# Side-chain changes in a minibinder against a Gymnopilus junonius RlpA-like protein

The binder covers a surface of loops and short stretches of strand, where small residues such as glycine and alanine lie among larger hydrophobic and polar side chains. This surface belongs to the target, an RlpA-like double-psi beta-barrel domain-containing protein from Gymnopilus junonius. All structures and binding outcomes here are computed predictions, and none comes from an assay.

Target sequence: MHKAIINYLTLVLLLATLSSASALTLRRDGHLVDLESRSVPQAIDARATNARLSFYNGDGKIGSCGVPVSNTGFTVALNPSQWSNGAHCFQLIIIEYNGKAVQAQITDQCPGCPFNGLALTPGLFQFFAPLSDGVISGSWFTQNGTSI

Starting binder, a helical design of 85 residues: MVEFKELIAYIYKEYGDEGLKELFKKMKEAGYNTDEMERNKEYFKKYYEENEELFKSKSKEEFIEEAKKSGNVFELAIEILKKAA

The two are predicted to dock like this:
Amino acid sequence: MHKAIINYLTLVLLLATLSSASALTLRRDGHLVDLESRSVPQAIDARATNARLSFYNGDGKIGSCGVPVSNTGFTVALNPSQWSNGAHCFQLIIIEYNGKAVQAQITDQCPGCPFNGLALTPGLFQFFAPLSDGVISGSWFTQNGTSI
Amino acid sequence: MVEFKELIAYIYKEYGDEGLKELFKKMKEAGYNTDEMERNKEYFKKYYEENEELFKSKSKEEFIEEAKKSGNVFELAIEILKKAA
Repeated sequence: MHKAIINYLTLVLLLATLSSASALTLRRDGHLVDLESRSVPQAIDARATNARLSFYNGDGKIGSCGVPVSNTGFTVALNPSQWSNGAHCFQLIIIEYNGKAVQAQITDQCPGCPFNGLALTPGLFQFFAPLSDGVISGSWFTQNGTSI
Repeated sequence: MVEFKELIAYIYKEYGDEGLKELFKKMKEAGYNTDEMERNKEYFKKYYEENEELFKSKSKEEFIEEAKKSGNVFELAIEILKKAA
């Protein structure tokens, strides 16, 4: 079954174009994106691509999920657009960059991060790149397959 | 709007340690790793104690209605709150 194609046909509309119209979550009914020209199928997986990956010092302070955030644990702070009042707290994700992949856990909120952006602990960031790189562009997805 | 940590603290308020254990069990069954939460459950208890007035200002039903807007792990916490009602 072509999940992506079906989604495009049914979504030809909505969030990509609408501005809410609030009531209008309808849409033109299913917003479709062009199919063939998309390099990354957005509708067929929950994978965040071209994600801004930065780092921050947790310093053992209590994060937005209610537990301390170390500088060495493999945890991330999630951007505010996807925060959803902590609905994704403690979710396991896989982060990918430059041929490396590793599991991490959402435990905090990153107020300055853009959509799909994550702020990694320094220990996790250094798994992928030296801290001197400052910011890298990678991808991530939830380990249990849910969308964020 | 209710934050998930507030909902965890509310479960502690209503049901104590047994409520938290039940929540962690449901979360583990749903594929979450609860080790960090379990190790640090004292922070949720402290959060409730330091914010007691917030938790007195809303009924359980009001907490549930606000939490329903978020979905996902909130649904597991709501199951705990409804179960004892």

Each variant makes one change to the binder and is compared with the running best, initially the starting design.

## 1. E3->S

Binder E3, in the N-terminal loop, hydrogen-bonds to target W83 and rests against N85. Following E3->S, predicted affinity decreases relative to the running best. The variant has no reliable pose. Serine may be too short to reach W83, and it lacks the carboxylate.

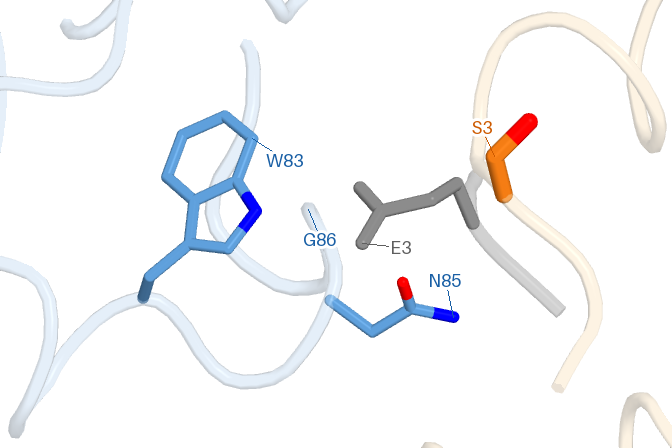
E3->S beside target W83, N85 and G86, with the old side chain gray, the new one orange and target residues blue. Here and below, any dashes link polar atoms that lie close in one sampled model; the description keeps to bonds found in a majority of the models.

## 2. F74->S

Binder F74, in helix 5, lies against target N85 and A87. If F74->S were made, binding would probably be compromised. The model cannot place this variant with confidence. A small hydroxyl side chain likely fails to replace the broad cover that the ring gives this target loop.

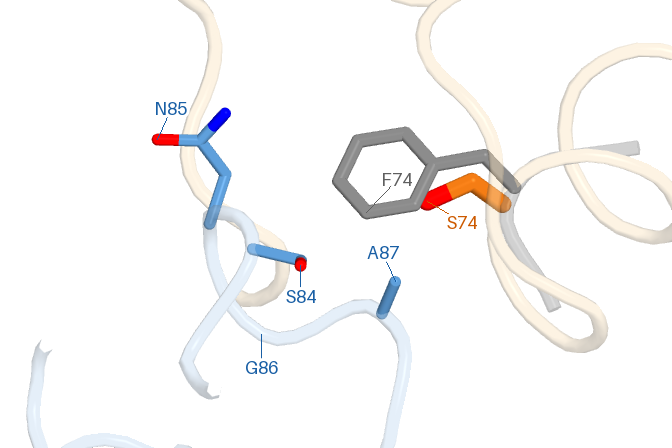
F74->S, with the variant overlaid on the earlier design's pose, near target S84, N85, G86 and A87.

## 3. N33->L

Binder N33, in the loop before helix 3, touches target L92 and makes a backbone hydrogen bond to Q105. The change under evaluation is N33->L, and the result is predicted to bind far more loosely than the running best. No dependable pose emerges. Leucine is close to asparagine in size, so the missing polar amide may be the problem.

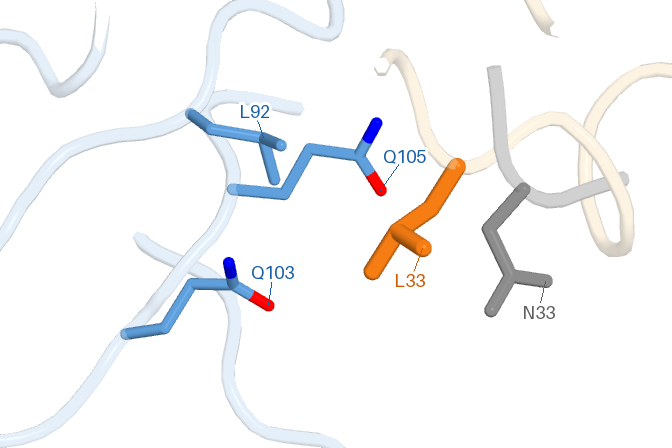
N33->L near target L92, Q103 and Q105.

## 4. E3->K

This change reverses the charge of binder E3, the partner of target W83 and N85. Given E3->K, the variant is expected to fall far short of the running best. Its placement is uncertain. Lysine has length but cannot accept a hydrogen bond, so together with serine it suggests a need for an acceptor with enough reach.

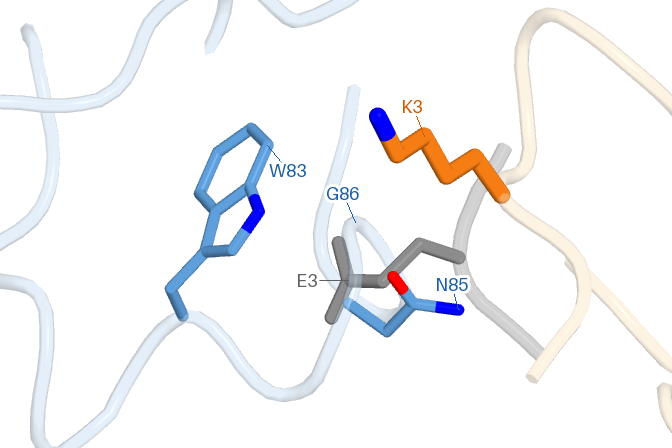
E3->K near target W83, N85 and G86.

## 5. N33->V

Valine puts a branched hydrocarbon where binder N33 meets target L92 and Q105. Computed affinity following N33->V drops sharply against the running best. Again there is no trustworthy pose. Valine lacks the amide, as leucine does, and may also disfavor the backbone shape this loop needs.

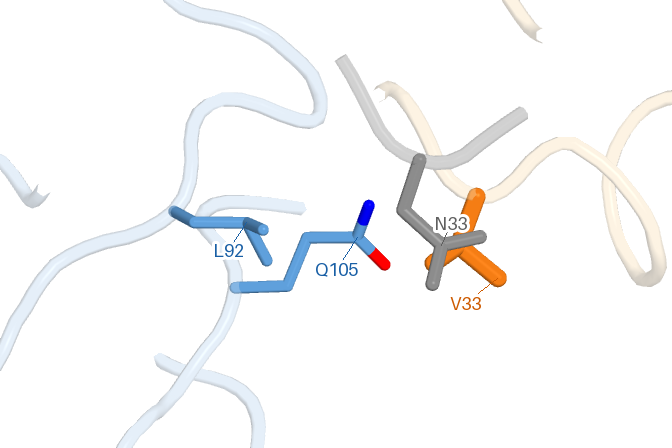
N33->V beside target L92 and Q105.

## 6. N33->W

Here a large aromatic ring replaces binder N33, next to target L92 and Q105. With N33->W in place, binding would probably be severely weakened, and the model settles on no convincing arrangement. Hydrophobic replacements of very different sizes fare alike, which points to a need for asparagine's polarity or its loop geometry.

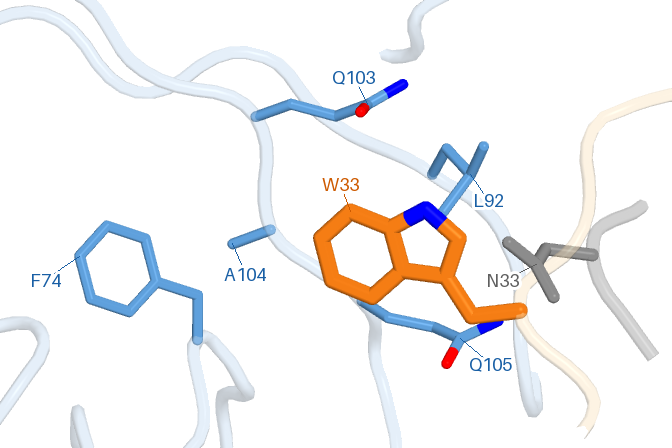
N33->W among target F74, L92, Q103, A104 and Q105.

## 7. F4->M

Binder F4, in helix 1, sits against target G86 and forms a backbone-to-backbone hydrogen bond with N85. F4->M yields a binder predicted to be much looser than the running best. The pose is unresolved. Methionine retains the backbone groups, so the likely loss is the flat, rigid ring, a shape suited to lying against glycine.

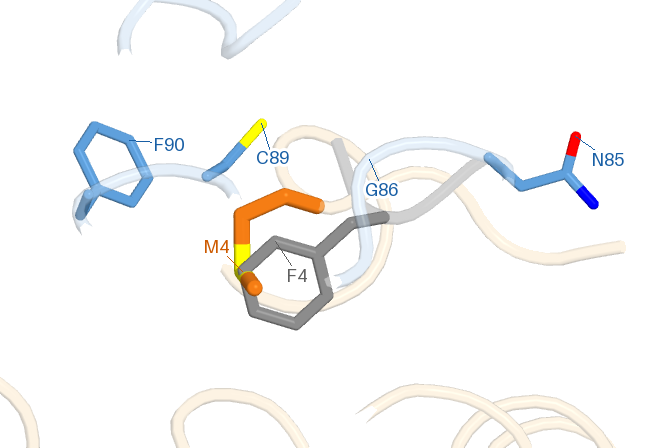
F4->M near target N85, G86, C89 and F90.

## 8. R39->V

Binder R39, in helix 3, has no persistent contact with the target. Given R39->V, the variant is expected to surpass the running best by a wide margin. V39 makes no lasting contact either. Elsewhere, binder F4 gains packing against target F90, while binder E36 leaves target V67. The effect appears indirect, and these contacts do not establish its cause. R39->V is carried forward in the new running best.

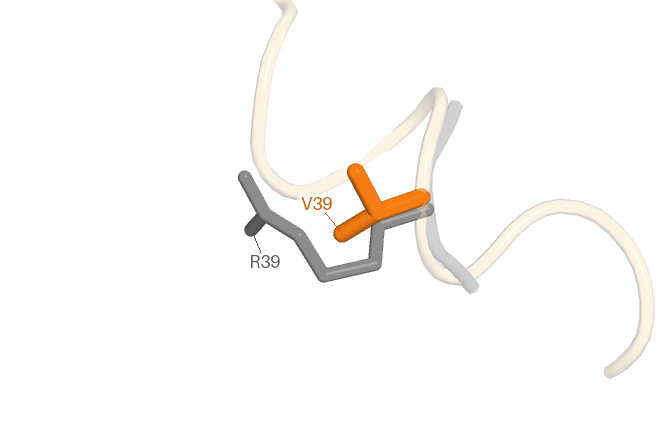
R39->V, with no target residue near enough to be drawn.

## 9. Y32->L

Binder Y32, in the loop before helix 3, packs against target F90 and Q91 in the starting design. Predicted affinity following Y32->L falls steeply relative to the running best. L32 only grazes target F90, Q91 and L92. Leucine probably lacks the reach and broad face needed here, and it has no hydroxyl for hydrogen bonding.

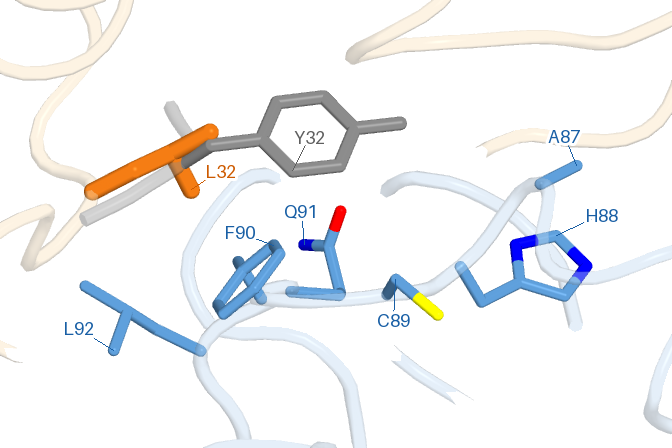
Y32->L alongside target A87, H88, C89, F90, Q91 and L92.

## 10. V73->A

Binder V73, in helix 5, rests on target A87. If V73->A were made, binding would probably be impaired. A73 makes only faint contact with A87, although binder E36 regains its contact with target V67. Because the target's alanine protrudes so little, the binder likely has to supply the bulk that closes the gap.

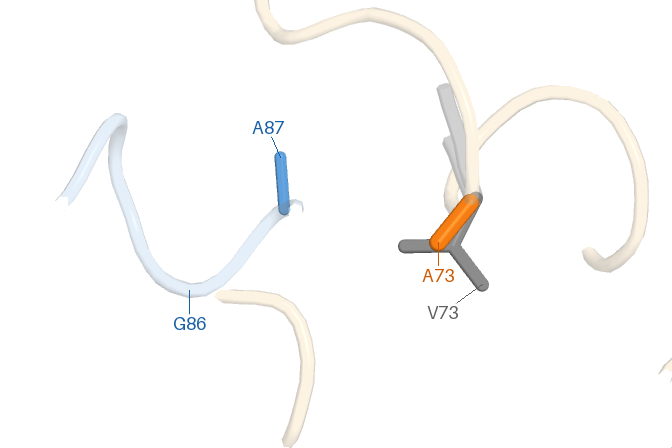
V73->A near target G86 and A87.

## 11. N40->A

Binder N40, in helix 3, lies across target V67 and P68. The N40->A variant is modelled as a far looser binder than the running best. A40 still touches V67 but loses P68. A methyl group is apparently too short to span both.

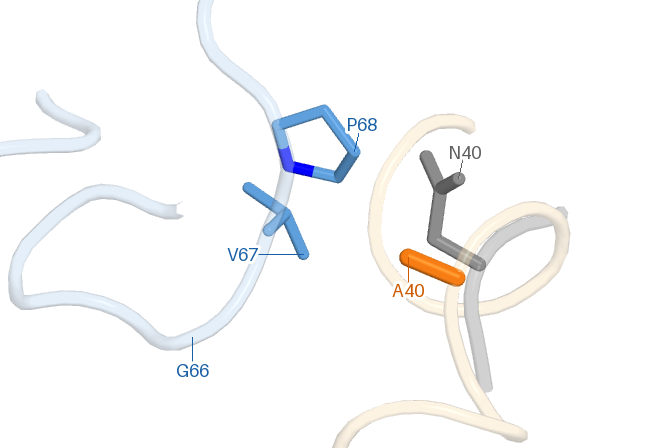
N40->A near target G66, V67 and P68.

## 12. V73->S

This change makes binder V73, the neighbor of target A87, small and polar. Given V73->S, the variant is expected to fall short of the running best. S73 hardly reaches A87. Serine and alanine behave similarly, suggesting that lost volume matters more than the added hydroxyl.

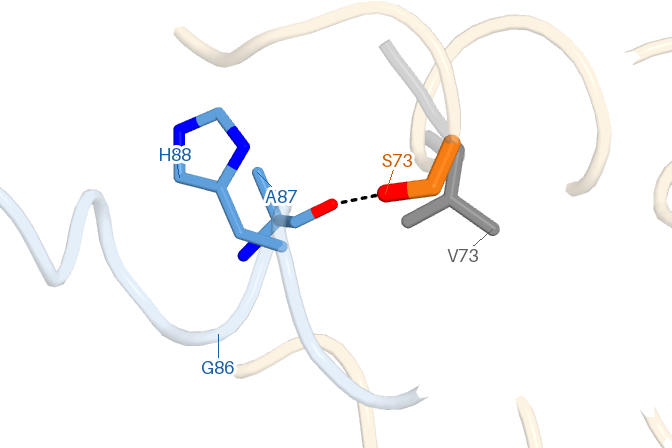
V73->S beside target G86, A87 and H88.

## 13. N40->R

A long, charged side chain replaces binder N40 over target V67 and P68. Following N40->R, computed affinity decreases greatly from that of the running best. No credible pose is found. Arginine may crowd the site or bring charge against a nonpolar patch. Taken with alanine, this suggests that a medium-sized, neutral residue fits.

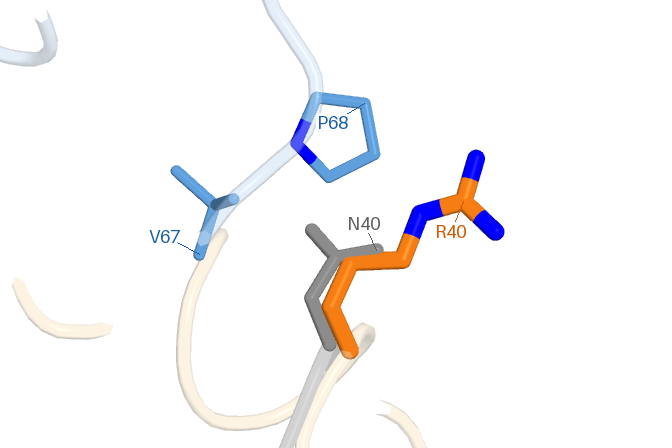
N40->R beside target V67 and P68.

## 14. S70->L

Binder S70, in helix 4, hydrogen-bonds to target N85 in the starting design. If S70->L were made, binding would probably be greatly improved. L70 packs against N85, which gains hydrogen bonds from binder E3 and the backbone of binder V2. Binder N33 now bonds to target Q105 through its side chain in place of the backbone bond. Leucine plausibly shields N85 while the binder's N-terminal loop satisfies its polar groups. S70->L joins R39->V in the running best.

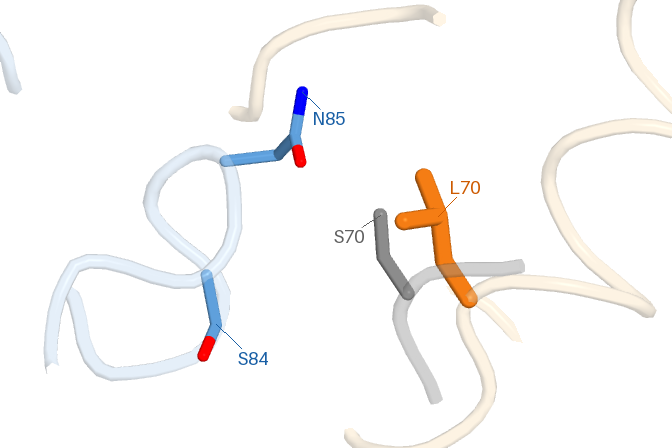
S70->L near target S84 and N85.

## 15. D35->E

Binder D35, in helix 3, makes no sustained contact with the target. The D35->E variant is predicted to bind about as tightly as the running best. E35 also stays clear of the target, so a longer side chain with the same charge probably alters little. The running best keeps D35.

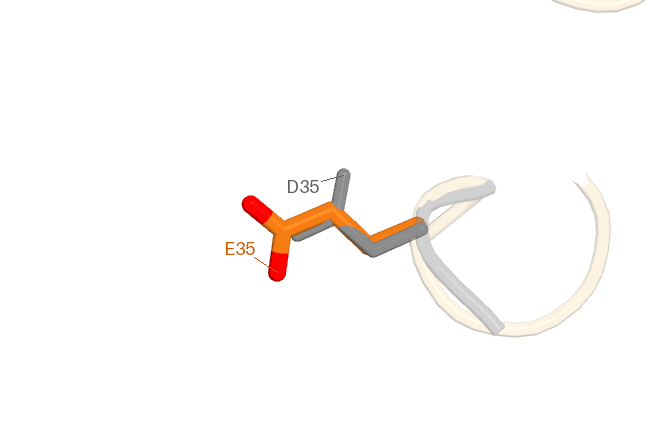
D35->E, with no target residue within drawing range.

## 16. F44->R

Binder F44, in helix 3, covers target G66 and V67. Given F44->R, the variant is expected to fall far below the running best in binding. R44 holds no stable contact with the target, and the interface shifts. Binder Y32 loses a hydrogen bond to the target A87 backbone, binder N33 reverts to a backbone bond with target Q105, and binder E36 leaves target F90. Meanwhile, binder M27 meets target F90 and binder M37 meets target V67. Losing the ring from this nonpolar patch likely unseats helix 3.

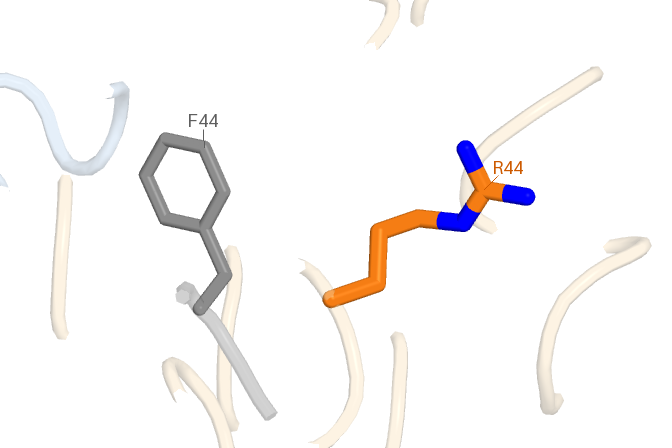
F44->R, with the old binder overlaid on the new pose and no target residue close enough to be drawn.

## The overall best design

The best design carries R39->V and S70->L. It is predicted to bind far better than the start, with a confidently modelled interface.

Final sequence: MVEFKELIAYIYKEYGDEGLKELFKKMKEAGYNTDEMEVNKEYFKKYYEENEELFKSKSKEEFIEEAKKLGNVFELAIEILKKAA

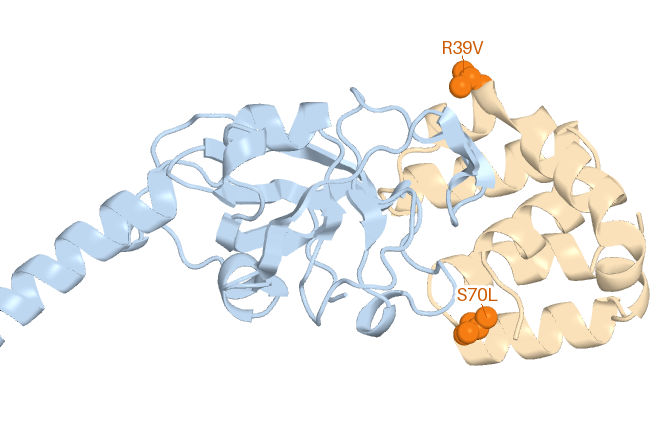
The whole final complex, with the target pale blue, the binder pale orange and side chains that differ from the start as orange spheres.

## What this target wants from a binder

Around target W83 to A87, the predictions favor hydrogen bonding combined with hydrophobic cover. Binder E3 bonds to W83 and N85, while the backbones of binder V2 and F4 also hold N85. Binder F4, L70, V73 and F74 enclose this stretch. The predictions favor leucine over serine at 70, and disfavor serine or lysine at 3, methionine at 4, smaller residues at 73 and serine at 74.

Near target F90 to L92 and Q105, they favor tyrosine at binder position 32, which packs against Q91 and bonds to the A87 backbone. They also favor asparagine at 33, which bonds to Q105 and the F90 backbone. Leucine at 32 and hydrophobic replacements at 33 are best avoided.

Over target G66 to P68, they favor a medium-sized, neutral residue at binder position 40 and an aromatic ring at 44. Arginine at either position is disfavored, as is alanine at 40.

Away from direct contact, binder position 35 tolerates either acidic residue, while the predictions strongly favor valine over arginine at 39, for reasons the contacts leave open.